# Minibinder designs against a BTB domain-containing protein from Poaceae

Target sequence: MKQKDALRIEIDDMEPAVFEALLHFVYTDSLPDDADNNVAMQHLLVAADRYGLDRLRLLCEAKLCHDIDVPTMDTTLALAEQHHCPHLRGACIGFIASRDVLGAVMETDGFKHLITSCPAIMKEILDKVAAVWSNK

Starting binder: MSRRRRRRIRFLIASLRPYIRRIEYLIRIARSDPRFAESAERLGRVREELKRELERYERELRR

Predicted complex (target, then binder):
């Protein structure tokens, strides 16, 4: 009952660009050439997981892994955890821990939230920061 | 030492100092929670290595 209502609500609330990408995938088995909006990819990942479209989910994961950025990283990491995307989760942690990014991420509210609310993820981040230097 | 090499060393020093401060902040977070004790030790070793690299660059600049 709730799942059917949730599917209708999501379809009705879906951004036009996300819906067009979903249709593009159904007809072509691929993402559109201009799929470079991380927020749209996040929504498409959720839709792909909900509708059981495993290839679409993997395509979304790969695109998000390639395009991780500071403004959307906290949402991408949360979705990777919620939707059991271990490669994307690891890519987000590596992004956070990188020498060039760490300072900017440490200023975000998302990072401060990780300290208090997600100790397993925080431990992985701390260990990855240490490992980045050791790999030279 | 050439002027180009000297300028590059100054850039590396300027980028390394803030990174060391970020590592020191993460060590304080890790030490505040026993779940992070091993992570704190690893970060401590990184801090010491980074400080040695910084001192090496500072010595080279003085030559």
């Amino acid at each position: 009952m709730k799942q059917k209502d949730a599917l209708r609500i999501e379809i009705d609330d879906m951004e036009p660009a996300v819906f067009e990408a979903l249709l593009h995938f159904v007809y072509t088995d691929s993402l559109p050439d201009d799929a470079d909006n991380n927020v749209a990819m996040q929504h498409l990942l959720v839709a792909a997981d909900r509708y059981g479209l495993d290839r679409l989910r993997l395509l979304c994961e790969a695109k998000l892994c390639h395009d991780i950025d500071v403004p959307t990283m906290d949402t991408t990491l949360a979705l990777a955890e919620q939707h059991h995307c271990p490669h994307l989760r690891g890519a987000c942690i590596g992004f956070i821990a990188s020498r060039d990014v760490l300072g900017a991420v440490m200023e975000t509210d998302g990072f401060k939230h990780l300290i208090t609310s997600c100790p397993a993820i925080m431990k992985e981040i701390l260990d990855k920061v240490a490992a980045v230097w050791s790999n030279k | 030492m050439s002027r180009r090499r000297r300028r590059r060393i100054r850039f590396l020093i300027a980028s390394l100092r803030p990174y060391i401060r970020r590592i020191e902040y993460l060590i304080r977070i890790a030490r505040s929670d026993p779940r992070f004790a091993e992570s704190a030790e690893r970060l401590g070793r990184v801090r010491e290595e980074l400080k040695r690299e910084l001192e090496r660059y500072e010595r080279e600049l003085r030559r």

All structures and binding effects reported here were predicted by computation, not measured.

## A30L

A30L was predicted to destabilize the complex severely. In the binder's first helix, A30 had only grazed target L126. Leucine pressed against that residue, but binder L26 lost target L102 and V129, and binder I29 lost target I115. New contacts from binder L16 and Y19 did not compensate, suggesting that the extra bulk had shifted a well-seated helix.

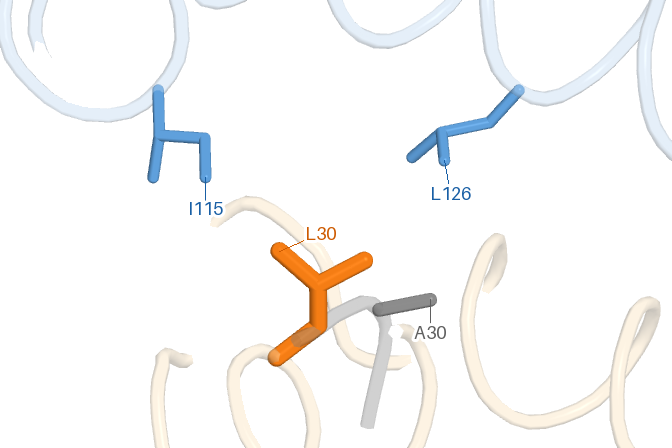
A30L beside target I115 and L126, with the old side chain gray, the new one orange and target residues blue. In every panel, a dashed line is a polar contact in that particular model; the text counts only contacts that most of the models share.

## S39Y

For predicted binding, S39Y was highly detrimental. S39, in the binder's second helix, had rested against target L126 and hydrogen-bonded to target D127. The variant could not be placed reliably on the target. Tyrosine kept a hydroxyl, but its ring was probably too large for the space.

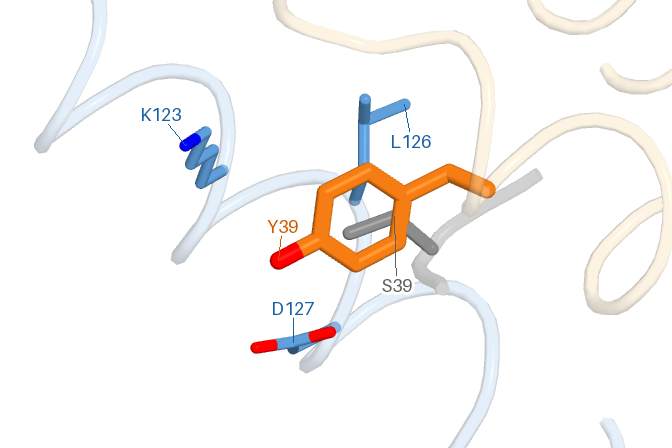
S39Y with target K123, L126 and D127.

## L43Q+L50S

The binder bearing L43Q+L50S fell far short of the running best in predicted binding. On the second helix, L43 had covered target L126, V129 and A130, while L50 lay against target W133. With both made polar, no dependable binding arrangement emerged. Lost hydrophobic burial was the likely cause, though the two substitutions could not be separated.

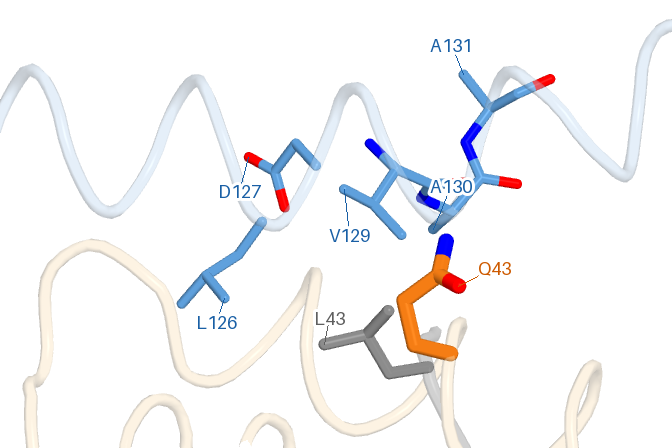
L43Q, overlaid on the earlier design's pose, with target L126, V129 and A130.

## R35K

The R35K variant looked like a worse binder than the running best in the predictions. From the binder's loop, R35 had leaned on target P119, whereas lysine only brushed target P119 and K123. Since the charge was preserved, arginine's longer reach and flat tip may have mattered.

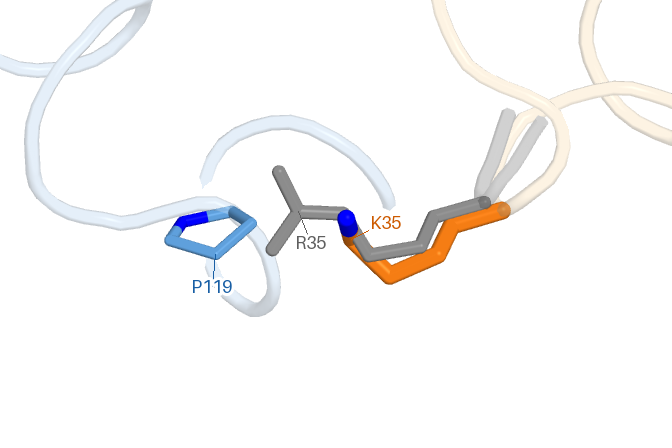
R35K beside target P119.

## E53L

With E53L, the complex was expected to form less readily. Neither glutamate nor leucine at this second-helix position touched the target consistently, so the contacts did not explain the decline.

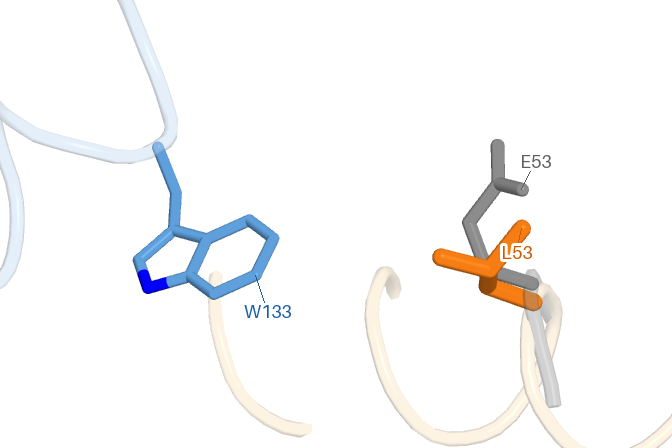
E53L with target W133.

## E53M

E53M compromised predicted affinity. Methionine likewise found no lasting target contact, and binder L26 lost its contact with target L102. Both hydrophobic replacements had removed a negative charge from an arginine-rich binder, perhaps disturbing its internal electrostatics.

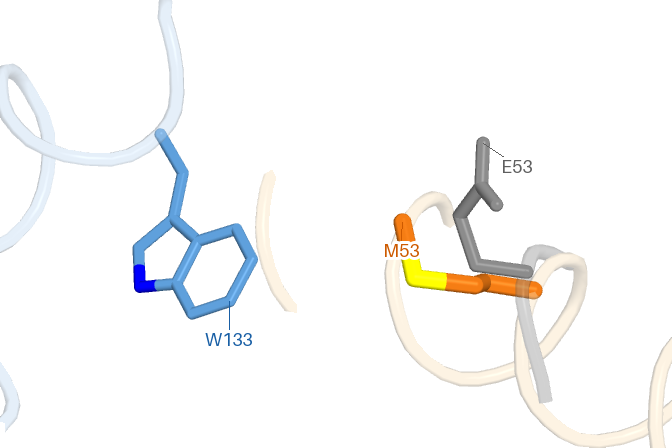
E53M with target W133.

## R22D

R22D stabilized the modelled complex and became the running best. On the first helix, arginine had contacted target G103 and M106. Aspartate kept only M106, while binder S15 gained a hydrogen bond to target R99. Removing a long, positive side chain may have eased crowding or repulsion in the region of R99.

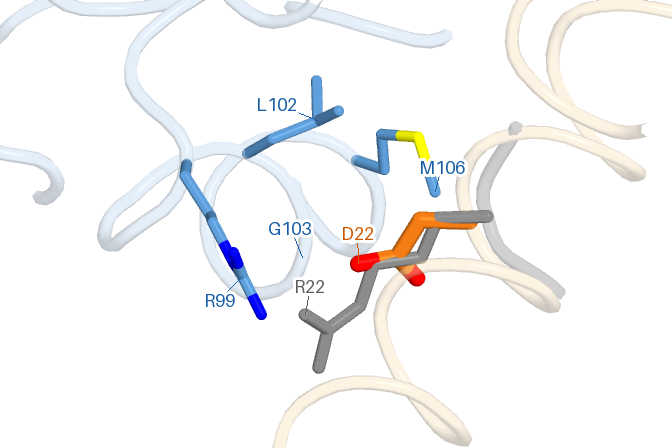
R22D with target R99, L102, G103 and M106.

## Y19E+F36Y

Y19E+F36Y benefited predicted binding and joined R22D in the running best. On the first helix, Y19 had rested against target R99; glutamate formed a salt bridge with it and also touched target W133. In the loop, Y36 kept phenylalanine's contacts with target P119, M122, K123 and L126, adding a hydrogen bond to the P119 backbone.

Elsewhere, binder I23, I29 and R42 gained contacts with target W133, M122 and A130, respectively. Binder R42 also moved out of range of the like-charged target K123, and the S15 hydrogen bond disappeared. Either substitution, or both, could have produced the gain.

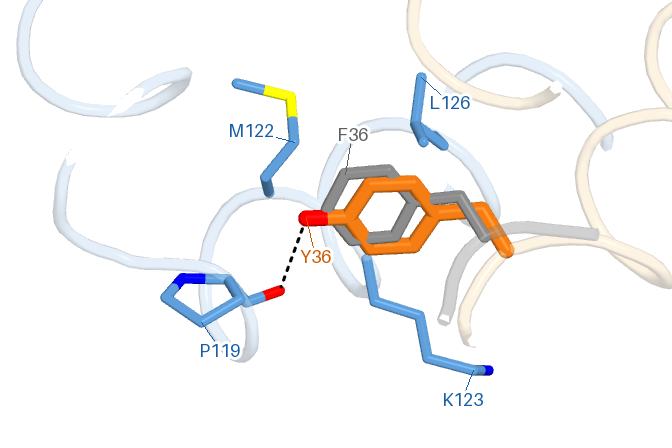
F36Y with target P119, M122, K123 and L126.

## Y25F+Y36F

The binder bearing Y25F+Y36F was predicted to perform like the running best, which was retained. On the first helix, F25 kept tyrosine's contact with target M106 and added target I115. F36 lost the backbone hydrogen bond but preserved the ring's other contacts. The rings seemed more important than their hydroxyls, although opposing effects might have cancelled.

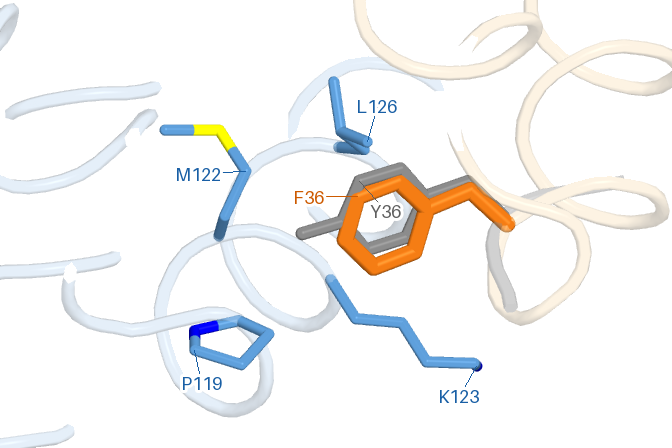
Y36F with target P119, M122, K123 and L126.

## L16F+E53D

In the predictions, L16F+E53D looked neither better nor worse than the running best and was not kept. Binder L16 had skimmed target R99, and binder E53 target K136; neither replacement made a consistent contact. Both positions appeared peripheral. Unlike leucine and methionine, aspartate preserved the charge at 53, which might explain why it was tolerated.

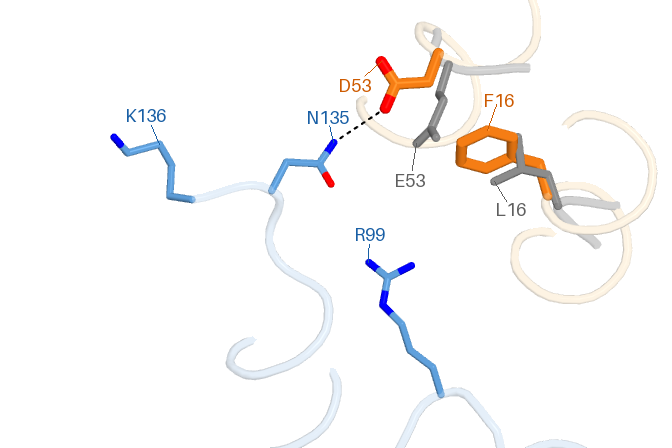
L16F+E53D with target R99, N135 and K136.

## Y25F

With Y25F alone, the complex was expected to form about as readily, and Y25 stayed. Either ring lay against target M106, so the hydroxyl appeared dispensable. This also made cancellation in Y25F+Y36F less likely, suggesting that the Y36 hydrogen bond added little.

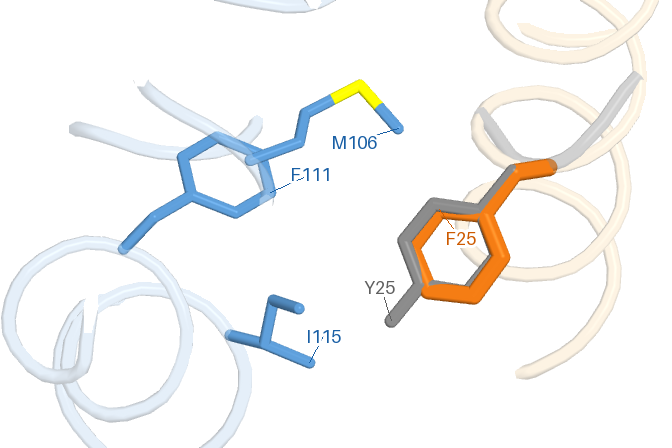
Y25F with target M106, F111 and I115.

## E19D

E19D left predicted affinity essentially intact and was not adopted. Aspartate preserved both the salt bridge to target R99 and the contact with target W133. The flexible arginine could apparently meet an acid of either length.

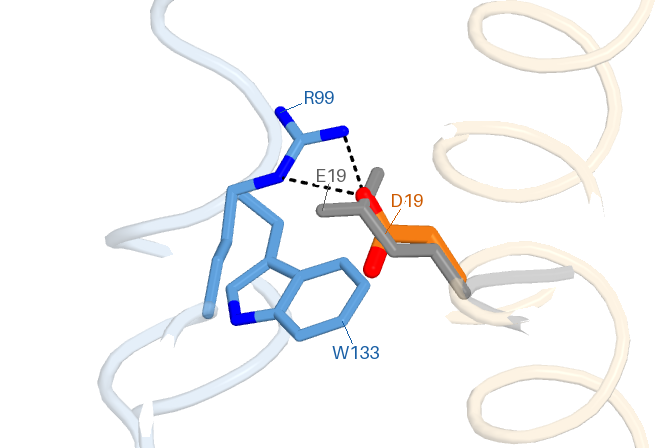
E19D with target R99 and W133.

## R42K

R42K left the modelled complex about as stable, and R42 was retained. On the second helix, arginine had formed a salt bridge with target D127 and touched target A130. Lysine kept only the A130 contact, suggesting that this salt bridge was not essential, at least while the positive charge remained.

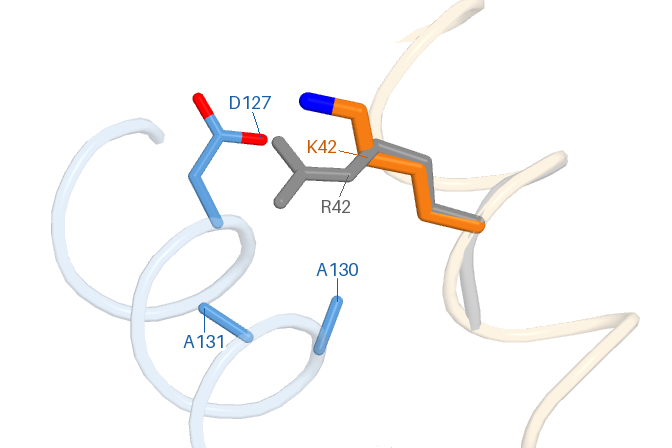
R42K with target D127, A130 and A131.

## L26K

As far as predicted binding went, L26K was severely detrimental. From the first helix, L26 had nestled among target L102, M106, L126 and V129. The lysine variant had no trustworthy placement, probably because burying a charge in this hydrophobic patch was too costly.

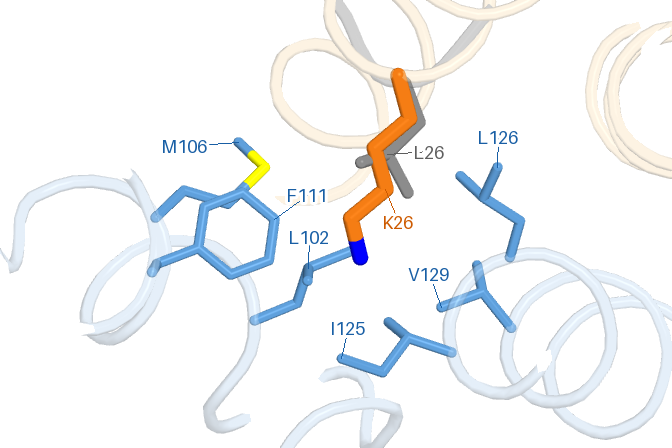
L26K, overlaid on the earlier design's pose, with target L102, M106, L126 and V129.

## I23V+R42K

The binder bearing I23V+R42K roughly matched the running best in predicted binding and did not replace it. On the first helix, valine maintained isoleucine's contact with target W133. K42 again touched target A130 without bridging to D127. The hydrophobic contacts that survived were apparently sufficient.

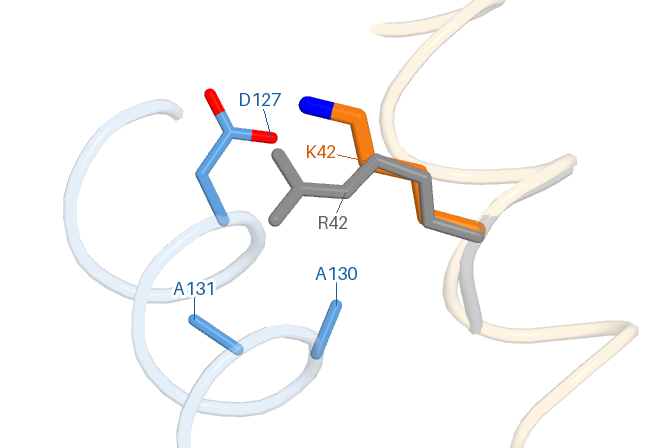
R42K with target D127, A130 and A131.

## D22M

The D22M variant looked comparable to the running best in the predictions, so D22 stayed. Methionine kept the contact with target M106 and added target L102. Since a neutral residue served as well, the earlier gain probably came from removing arginine rather than from adding an acid.

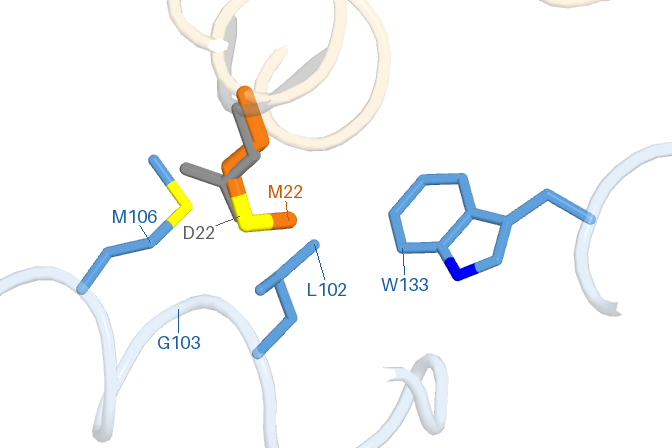
D22M with target L102, G103, M106 and W133.

## V46Y

With V46Y, the complex was expected to form far less readily. On the second helix, valine had fitted against target A130 and W133. Tyrosine gave up A130, contacted target W133 and S134, and hydrogen-bonded to target R99 and the W133 backbone. Binder I29 gained target F111, but binder L50 lost W133 and binder Y36 lost its backbone hydrogen bond. The large ring seemed to disrupt the fit by more than its new bonds could repay.

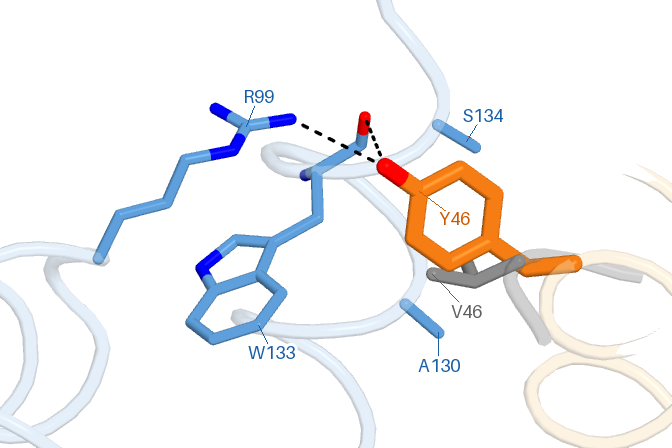
V46Y with target R99, A130, W133 and S134.

## I23V

I23V alone had little effect on predicted affinity and was not kept. Valine still touched target W133, and binder I29 picked up target F111. Isoleucine's extra carbon appeared unnecessary.

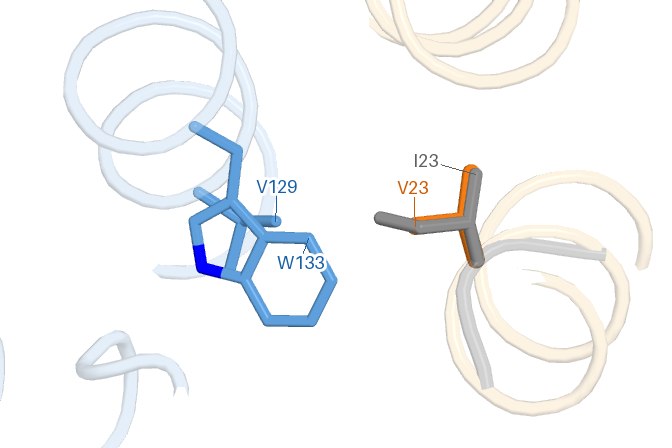
I23V with target V129 and W133.

## The overall best design

The best design carried Y19E+R22D+F36Y. It was predicted to bind far better than the starting binder, with a confidently modelled interface.

Final binder: MSRRRRRRIRFLIASLRPEIRDIEYLIRIARSDPRYAESAERLGRVREELKRELERYERELRR

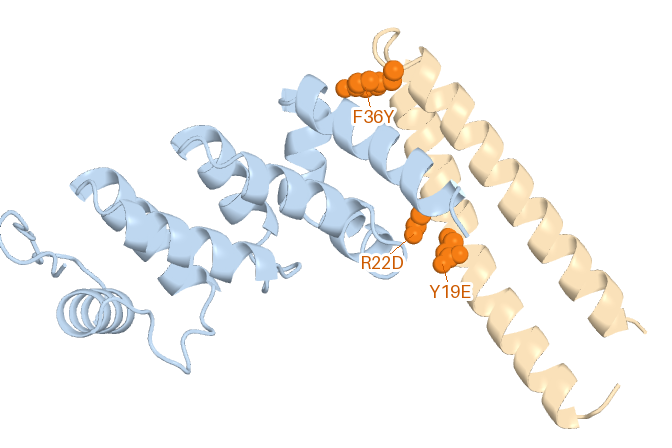
The final complex, with the target pale blue, the binder pale orange and side chains that differ from the start as orange spheres.

## What this target wants from a binder

The predictions favored a close-fitting hydrophobic core. Binder L26 filled the patch of target L102, M106, L126 and V129, while binder L43, V46 and L50 ran along target L126, V129, A130 and W133. Aromatic rings at binder 25 and 36, with or without hydroxyls, covered target M106 and the surface around P119 and M122. Binder I29 met target I115 and M122, and either isoleucine or valine at 23 suited target W133.

Around that core, the favored binder had an acid at 19 facing target R99, although Y19E was never tested alone. Aspartate or methionine was preferred to arginine at 22, arginine to lysine at 35, and an acid to a hydrophobic residue at 53. Either arginine or lysine served at 42.

The predictions argued most strongly against bulky replacements for binder A30, S39 and V46, a charge at 26, and polar residues at 43 and 50 together. Extra contacts did not make up for disturbing the hydrophobic fit.